# Designing a minibinder against a WxL domain-containing protein

The target is a WxL domain-containing protein from Actinomycetes.

Target sequence: MSLTGLTSDFTLTGVPGATASEPDAVAFTVETNNLAGYSVTVQAATATLVADTAGNTDSIPIGALRVSNSADVLTPVSNAATVLVHTQGTRSAEGGDDLTNDYSVAIPFVNSDTYSVTLNYIAATL

Starting binder: NKADPTDPDGDYATLRIRPGFGFIDIPADDDVSNLDAHPRFRAALALAFEANAQGWTEEQYYRRVREL

Structure prediction before any mutation:
């Protein structure tokens, strides 16, 4: 199986207290001929988004970031467990299935800065 | 460092999200009812985090995940 065409990065921007959203923020393609189908999950590398500026001790807890799950419900991202973002009981289309996820964040009261995190998308045969 | 509600370009926070890829072929007769507990799935996830931190190609990841 393969997972290809994954979005390299994207941003969510706003003032403290706002909710920032990006529909279809992440796009990717899954190809598999597995008879029982496949799932796609996402997990964060760290418990927080880390500030860029030296001396900024603020961080954003990862649970403020939400991803659309397999039922299209915005669900908190975690560094301790995966979020199921897609599942199907059949193989992909020939050439792959093109999939997207929506992202949203409730921006806490933090210093003006860029806060960064890595997420990993995992496609698995079922 | 507080937001100014009258300045639309005021004190902004930007979240930069960097997705990394990973995949695993799980044997057809394995129990997949709880992927988070599946040993090969956990190993593939750990390998994906390492691969993305190290800047591996998809081919380099694929060669190593097949050894799990």
């Amino acid at each position: 199986m393969s997972l290809t065409g994954l979005t390299s990065d994207f941003t969510l921007t706003g003032v403290p207290g706002a909710t920032a959203s990006e529909p279809d923020a992440v796009a990717f393609t899954v190809e598999t001929n597995n008879l029982a189908g496949y799932s796609v999950t996402v997990q964060a590398a760290t418990a927080t988004l880390v500030a860029d500026t030296a001396g900024n001790t603020d961080s954003i807890p990862i649970g403020a970031l939400r991803v659309s799950n397999s039922a299209d419900v915005l669900t908190p991202v975690s560094n301790a467990a995966t979020v199921l973002v897609h599942t199907q009981g059949t193989r992909s289309a020939e050439g792959g299935d093109d999939l997207t996820n929506d992202y949203s964040v409730a921006i806490p009261f933090v210093n003006s800065d860029t806060y960064s995190v890595t997420l990993n998308y995992i496609a698995a045969t079922l | 460092n507080k937001a100014d509600p009258t300045d639309p370009d005021g004190d902004y926070a930007t979240l930069r999200i960097r997705p990394g890829f990973g995949f695993i072929d799980i044997p057809a007769d394995d129990d997949v009812s709880n992927l988070d507990a599946h040993p090969r799935f956990r190993a593939a996830l750990a390998l994906a985090f390492e691969a993305n931190a190290q800047g591996w190609t998809e081919e380099q990841y694929y060669r190593r995940v097949r050894e799990l």

All structures here are computer models, and every effect on binding is predicted from them rather than measured.

## The binder's strand and first helix

The first mutant combines Arg16→Tyr, Arg18→Glu and Pro19→Asn in the strand with Phe49→Gln in the helix. Arg16 forms a salt bridge with target Asp9, Arg18 pairs through its backbone, Pro19 rests on target Leu6 and Tyr121, and Phe49 covers target Gln43 and Asn120. Predicted binding is essentially unchanged, so the starting design remains the parent, the best so far. Tyr16 hydrogen-bonds to target Asp9 and Asn19 adds a backbone bond to target Ser8, perhaps offsetting the contacts Gln49 gives up.

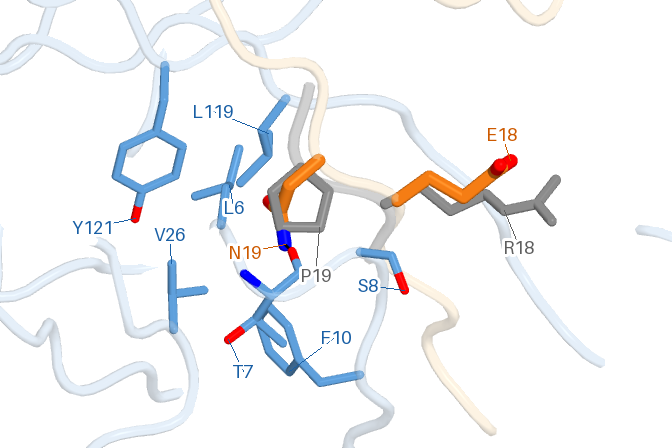
Pro19→Asn and Arg18→Glu near target Leu6, Ser8 and Tyr121, with old side chains gray, new ones orange and target residues blue. Each close-up shows one of several predicted models, with close polar atoms joined by dashes; the text follows the consensus of the predictions, so the two can differ.

Ala13→Leu and Leu15→Trp enlarge strand residues that touch target Tyr115 and a hydrophobic patch of target Leu49, Ile60 and Val105, respectively. The predicted loss is large. No reliable bound arrangement emerges, possibly because the added bulk obstructs strand pairing.

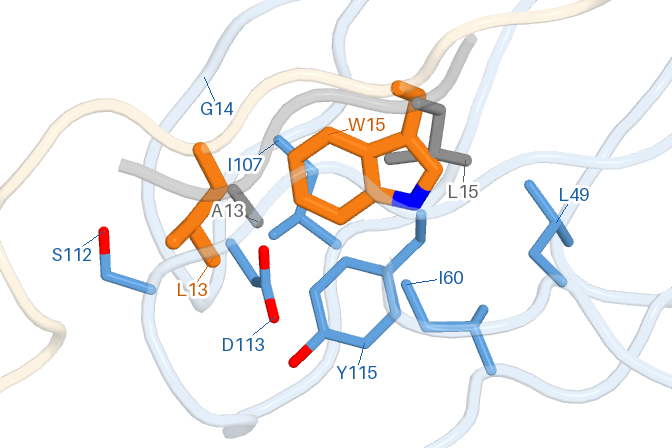
Leu15→Trp and Ala13→Leu beside target Leu49, Ile60 and Tyr115.

Thr14→His replaces a residue hydrogen-bonded to target Thr13, while Leu15→Ile reshapes the one in that hydrophobic patch. A predicted gain makes this mutant the parent. His14 keeps the bond and also packs against target Thr13, and Ile15 now contacts target Leu12, Val105 and Tyr115. Isoleucine's β-branched shape suits strands, although either mutation could be responsible.

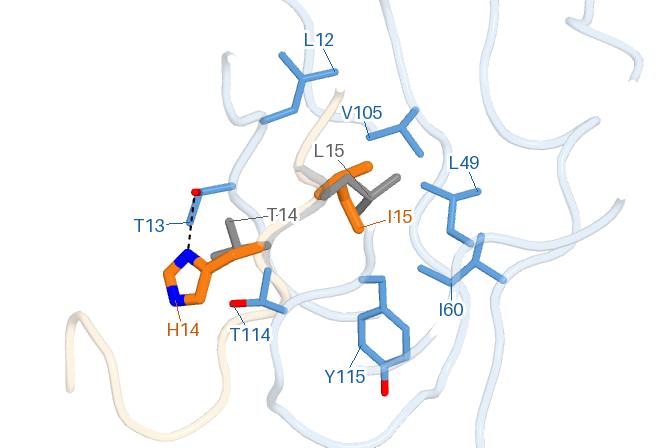
Leu15→Ile and Thr14→His among target Leu12, Thr13, Val105 and Tyr115.

In the helix, Leu45→Gln and Phe49→Thr replace hydrophobic residues lying against target Gln43 and Ile122, and Gln43 and Asn120, respectively. The pair brings a predicted gain and is carried forward. Gln45 hydrogen-bonds to target Gln43 and Asn120, and Thr49 also bonds to Asn120. Polar partners plausibly suit these target amides better.

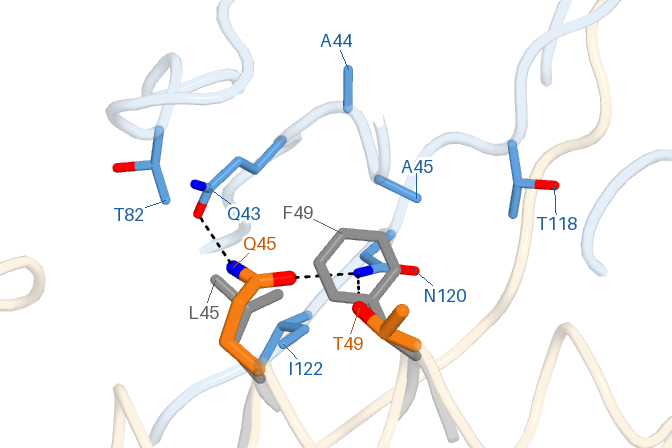
Leu45→Gln and Phe49→Thr facing target Gln43, Asn120 and Ile122.

Arg18→Lys alters a residue now touching target Asp9, and Gln45→Arg replaces the glutamine linking those two amides. The result is a predicted loss. Lys18 preserves arginine's contacts, whereas Arg45 loses the bond to target Asn120, making it the likelier cause.

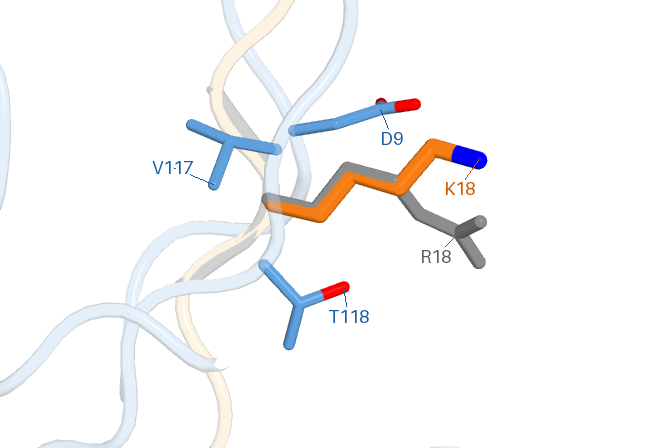
Arg18→Lys near target Asp9 and Thr118.

## The strand and its flanking contacts

Arg18→Met removes the positive charge beside target Asp9, while Glu58→Asp shortens a second-helix residue that grazes target Ser2 to Thr4. This mutant shows a predicted loss. Met18 shifts to target Ser116 and Val117, and Asp58 makes no lasting contact; either change could matter.

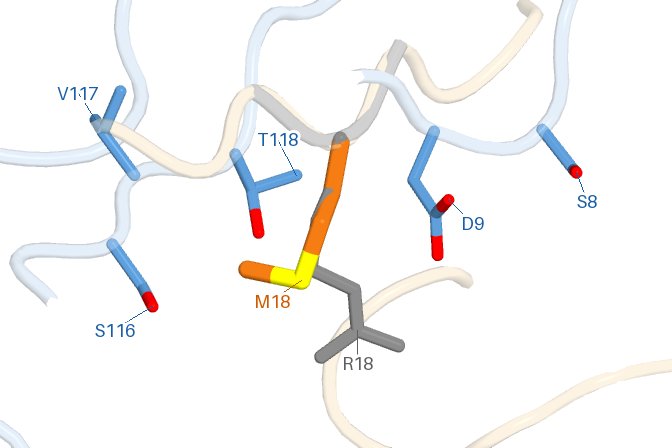
Arg18→Met near target Asp9, Ser116 and Val117.

The next mutant carries Lys2→Ala, Tyr12→Val, Ile15→Leu and Phe23→Tyr. Lys2 brushes target Ser112, loop residue Tyr12 covers target Thr13 to Val15, Ile15 contacts target Tyr115, and Phe23 lies against target Met1 and Ala123. Together they give a predicted loss. Ala2 loses touch and Tyr23 keeps the old contacts. Val12 hardly reaches the target and Leu15 leaves target Tyr115, two plausible costs.

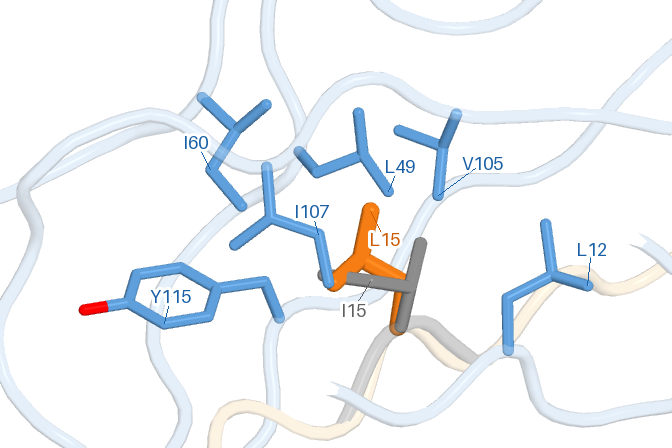
Ile15→Leu among target Leu12, Leu49, Ile60 and Tyr115.

Arg16→Gly removes the salt bridge to target Asp9, and Pro19→Asn replaces the ring against target Leu6 and Tyr121. A large predicted loss follows, with no dependable model of the complex. Since Asn19 was tolerated earlier, suspicion falls on glycine, whose flexibility may destabilize the strand.

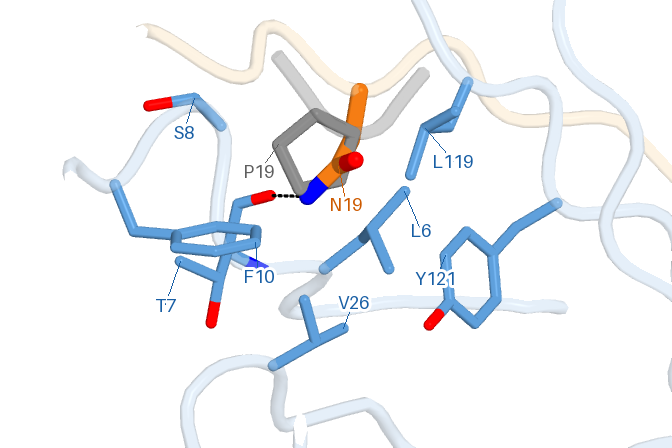
Pro19→Asn near target Leu6, Ser8 and Tyr121.

His14→Val and Arg18→Lys change strand residues touching target Thr13 and Asp9, respectively. They come with Ile26→Leu and Val32→Thr, at loop positions contacting target Thr125 and Leu126. The combination yields a predicted gain and becomes the parent. Val14 trades its hydrogen bond for packing on target Thr11, Lys18 additionally reaches target Thr118, and the loop contacts persist. The extra packing may help, but no mutation is tested alone.

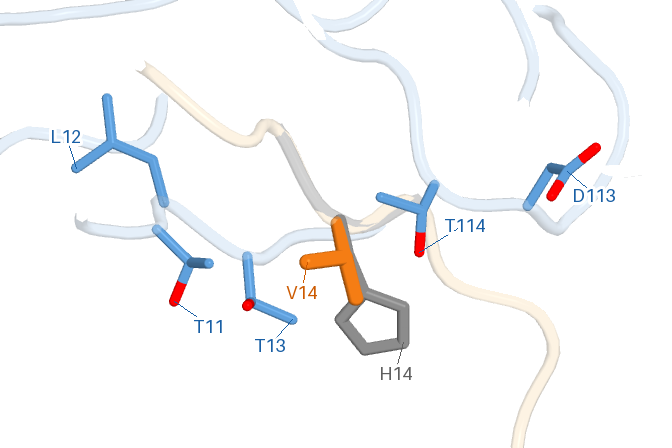
His14→Val beside target Thr11, Thr13 and Thr114.

Val14→Pro changes a residue whose backbone bonds to target Asp113 and Tyr115, while Phe21→Tyr alters one that skims target Leu3 and Leu6. Here the predicted loss is large. Although Tyr21 packs against both leucines, Pro14 loses the bond to target Asp113. Proline has no backbone NH to donate, which probably explains the damage.

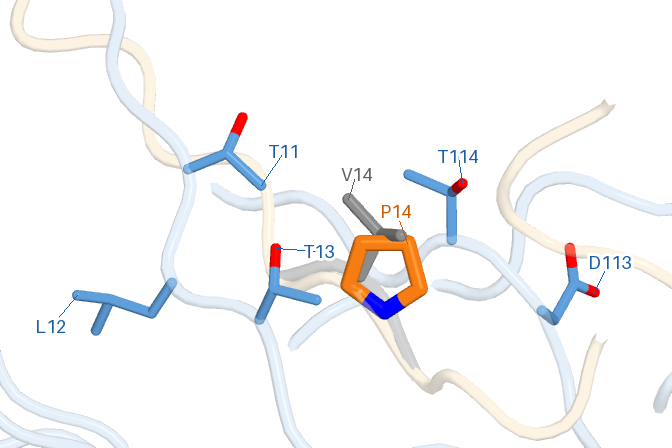
Val14→Pro beside target Asp113 and Thr114.

## The helices

Gln45→Thr shortens the partner of target Gln43 and Asn120, and Glu58→Tyr replaces a residue barely reaching target Ser2 and Thr4. There is no appreciable predicted change, and the parent stays. Thr45 contacts only target Ile122, while Tyr58 packs on target Ser2. Either the glutamine's hydrogen bonds are dispensable or the new packing compensates.

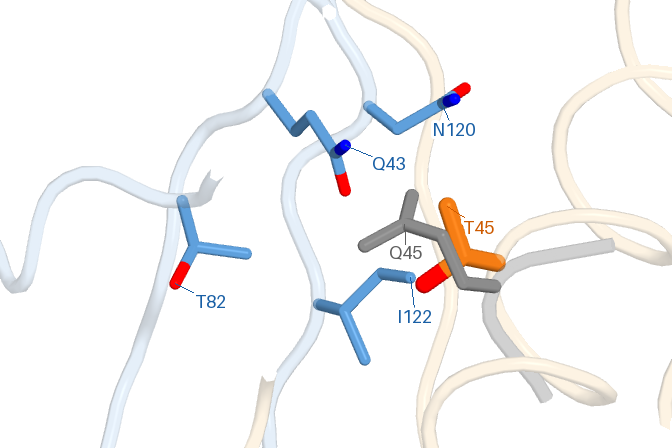
Gln45→Thr near target Gln43, Asn120 and Ile122.

## Along the paired strand

Tyr12→Gln, Ala13→Leu, Ile15→Val and Arg16→Lys come together. The original residues touch target Thr13 to Val15, Tyr115, Leu12 and Ser116, respectively. The mutant suffers a large predicted loss. Leu13 reaches target Pro16, Ile107 and Val110, and Lys16 forms a salt bridge with target Asp9, but Gln12 and Val15 both shed packing. Lost packing or crowding at position 13 could outweigh the additions.

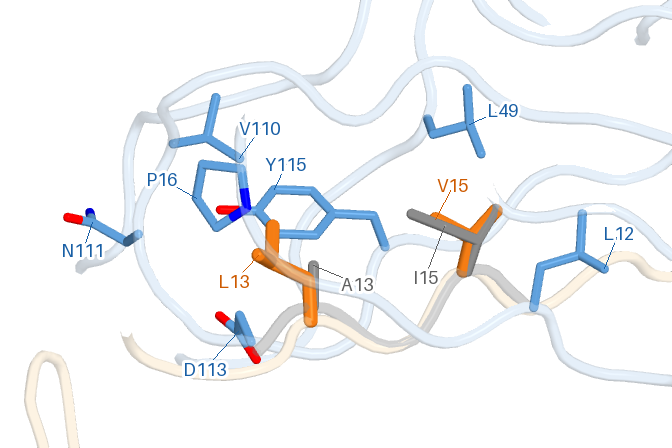
Ala13→Leu and Ile15→Val near target Leu12, Pro16, Val110 and Tyr115.

Val14→His and Arg16→Thr alter two residues that both pack against target Thr11. Predicted binding holds about level, and neither mutation is kept. His14 regains the bond to target Thr13, and Thr16 hydrogen-bonds to target Thr11. With backbone pairing intact, position 16 apparently does not require a positive charge.

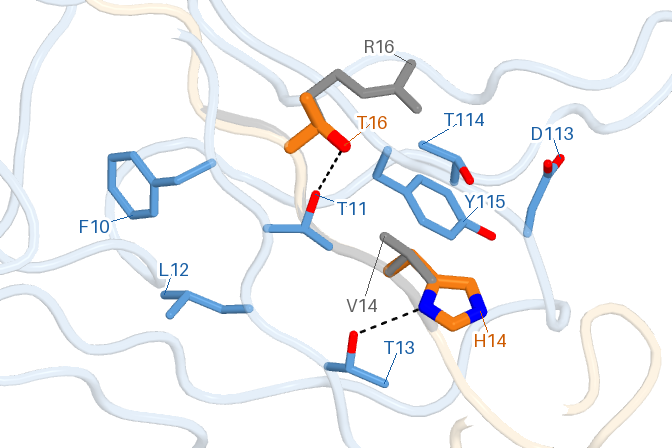
Arg16→Thr and Val14→His beside target Thr11, Thr13 and Thr114.

Ala13→Phe and Arg16→Asn, at positions touching target Tyr115 and Ser116, are joined by Asp25→Gln and Asn52→His. Asp25 bonds to the backbone of target Met1, and Asn52 grazes target Asn120. The outcome is a large predicted loss. Phe13 contacts much of the target loop around Val110 and His52 bonds to target Asn120, while Asn16 leaves target Thr11 and Gln25 loses its hydrogen bond. Every enlargement of Ala13 has accompanied a large loss, suggesting that its extra contacts come with strain.

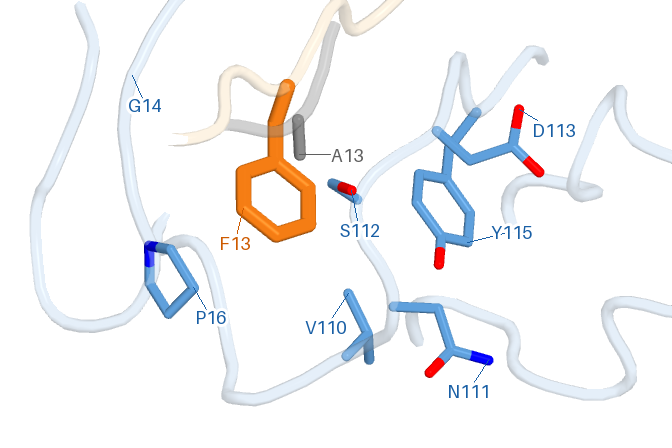
Ala13→Phe near target Pro16, Val110 and Tyr115.

## Contacts near the target's termini

Phe23→Trp enlarges the ring against target Met1 and Ala123, while Leu26→Arg puts a charge on a residue whose backbone bonds to target Thr125. They produce a large predicted loss. The complex cannot be modelled convincingly, so no contacts are available to explain it.

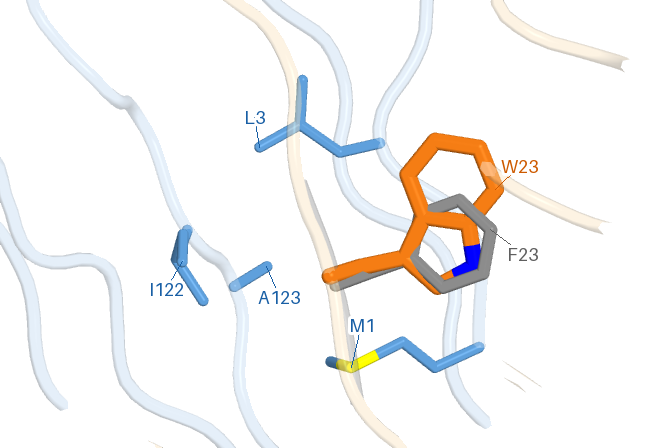
Phe23→Trp near target Met1, Leu3 and Ala123.

Val14→His, at the position packing on target Thr11 and Thr114, is paired with Glu58→Val, where glutamate skims target Ser2 and Thr4. This gives a predicted gain, and the mutant becomes the parent. His14 bonds to target Thr13, Val58 packs on target Thr4, and binder Phe23 picks up target Ser2 and Leu3, although Gln45 loses its bond to target Asn120. Closer packing at the target's N-terminus may account for the gain.

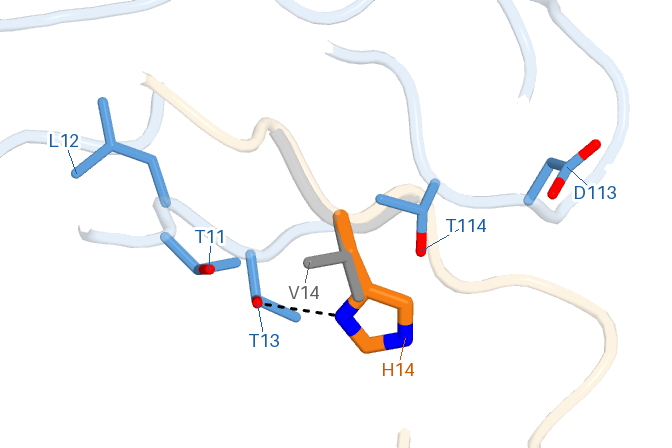
Val14→His beside target Thr11, Thr13 and Thr114.

## What the target wants from a binder

This last parent is the best design overall, with a confidently modelled interface and a large predicted gain over the start. It carries Thr14→His, Leu15→Ile, Arg18→Lys, Ile26→Leu, Val32→Thr, Leu45→Gln, Phe49→Thr and Glu58→Val.

Final binder: NKADPTDPDGDYAHIRIKPGFGFIDLPADDDTSNLDAHPRFRAAQALATEANAQGWTVEQYYRRVREL

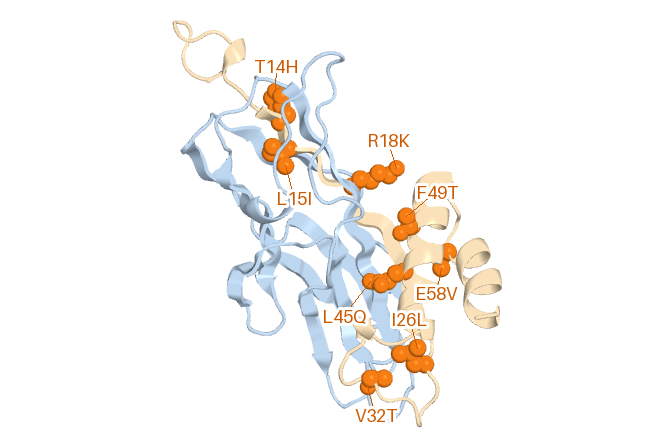
The final complex, with the target pale blue, the binder pale orange and side chains that differ from the start as orange spheres.

The predictions favor a binder strand, residues 13 to 24, whose backbone pairs with target Phe10 to Gly14 on one side and Asp113 to Thr125 on the other. Along it, they favor small Ala13, histidine or valine at 14, hydrophobic Ile15 against target Leu12, Val105 and Tyr115, and a basic residue at 18 near target Asp9. Tyr12 and Phe23 supply aromatic packing at either end. Ile17, Gly20, Gly22 and helix residue Phe41 also carry the interface, but remain untested.

On the helices, the models prefer uncharged polar residues at 45 and 49, facing target Gln43 and Asn120, and a compact hydrophobic residue at 58. They argue against bulk at 13, proline at 14, glycine at 16 and tryptophan at 15 or 23. Because mutations always came in groups, each of these preferences is an inference.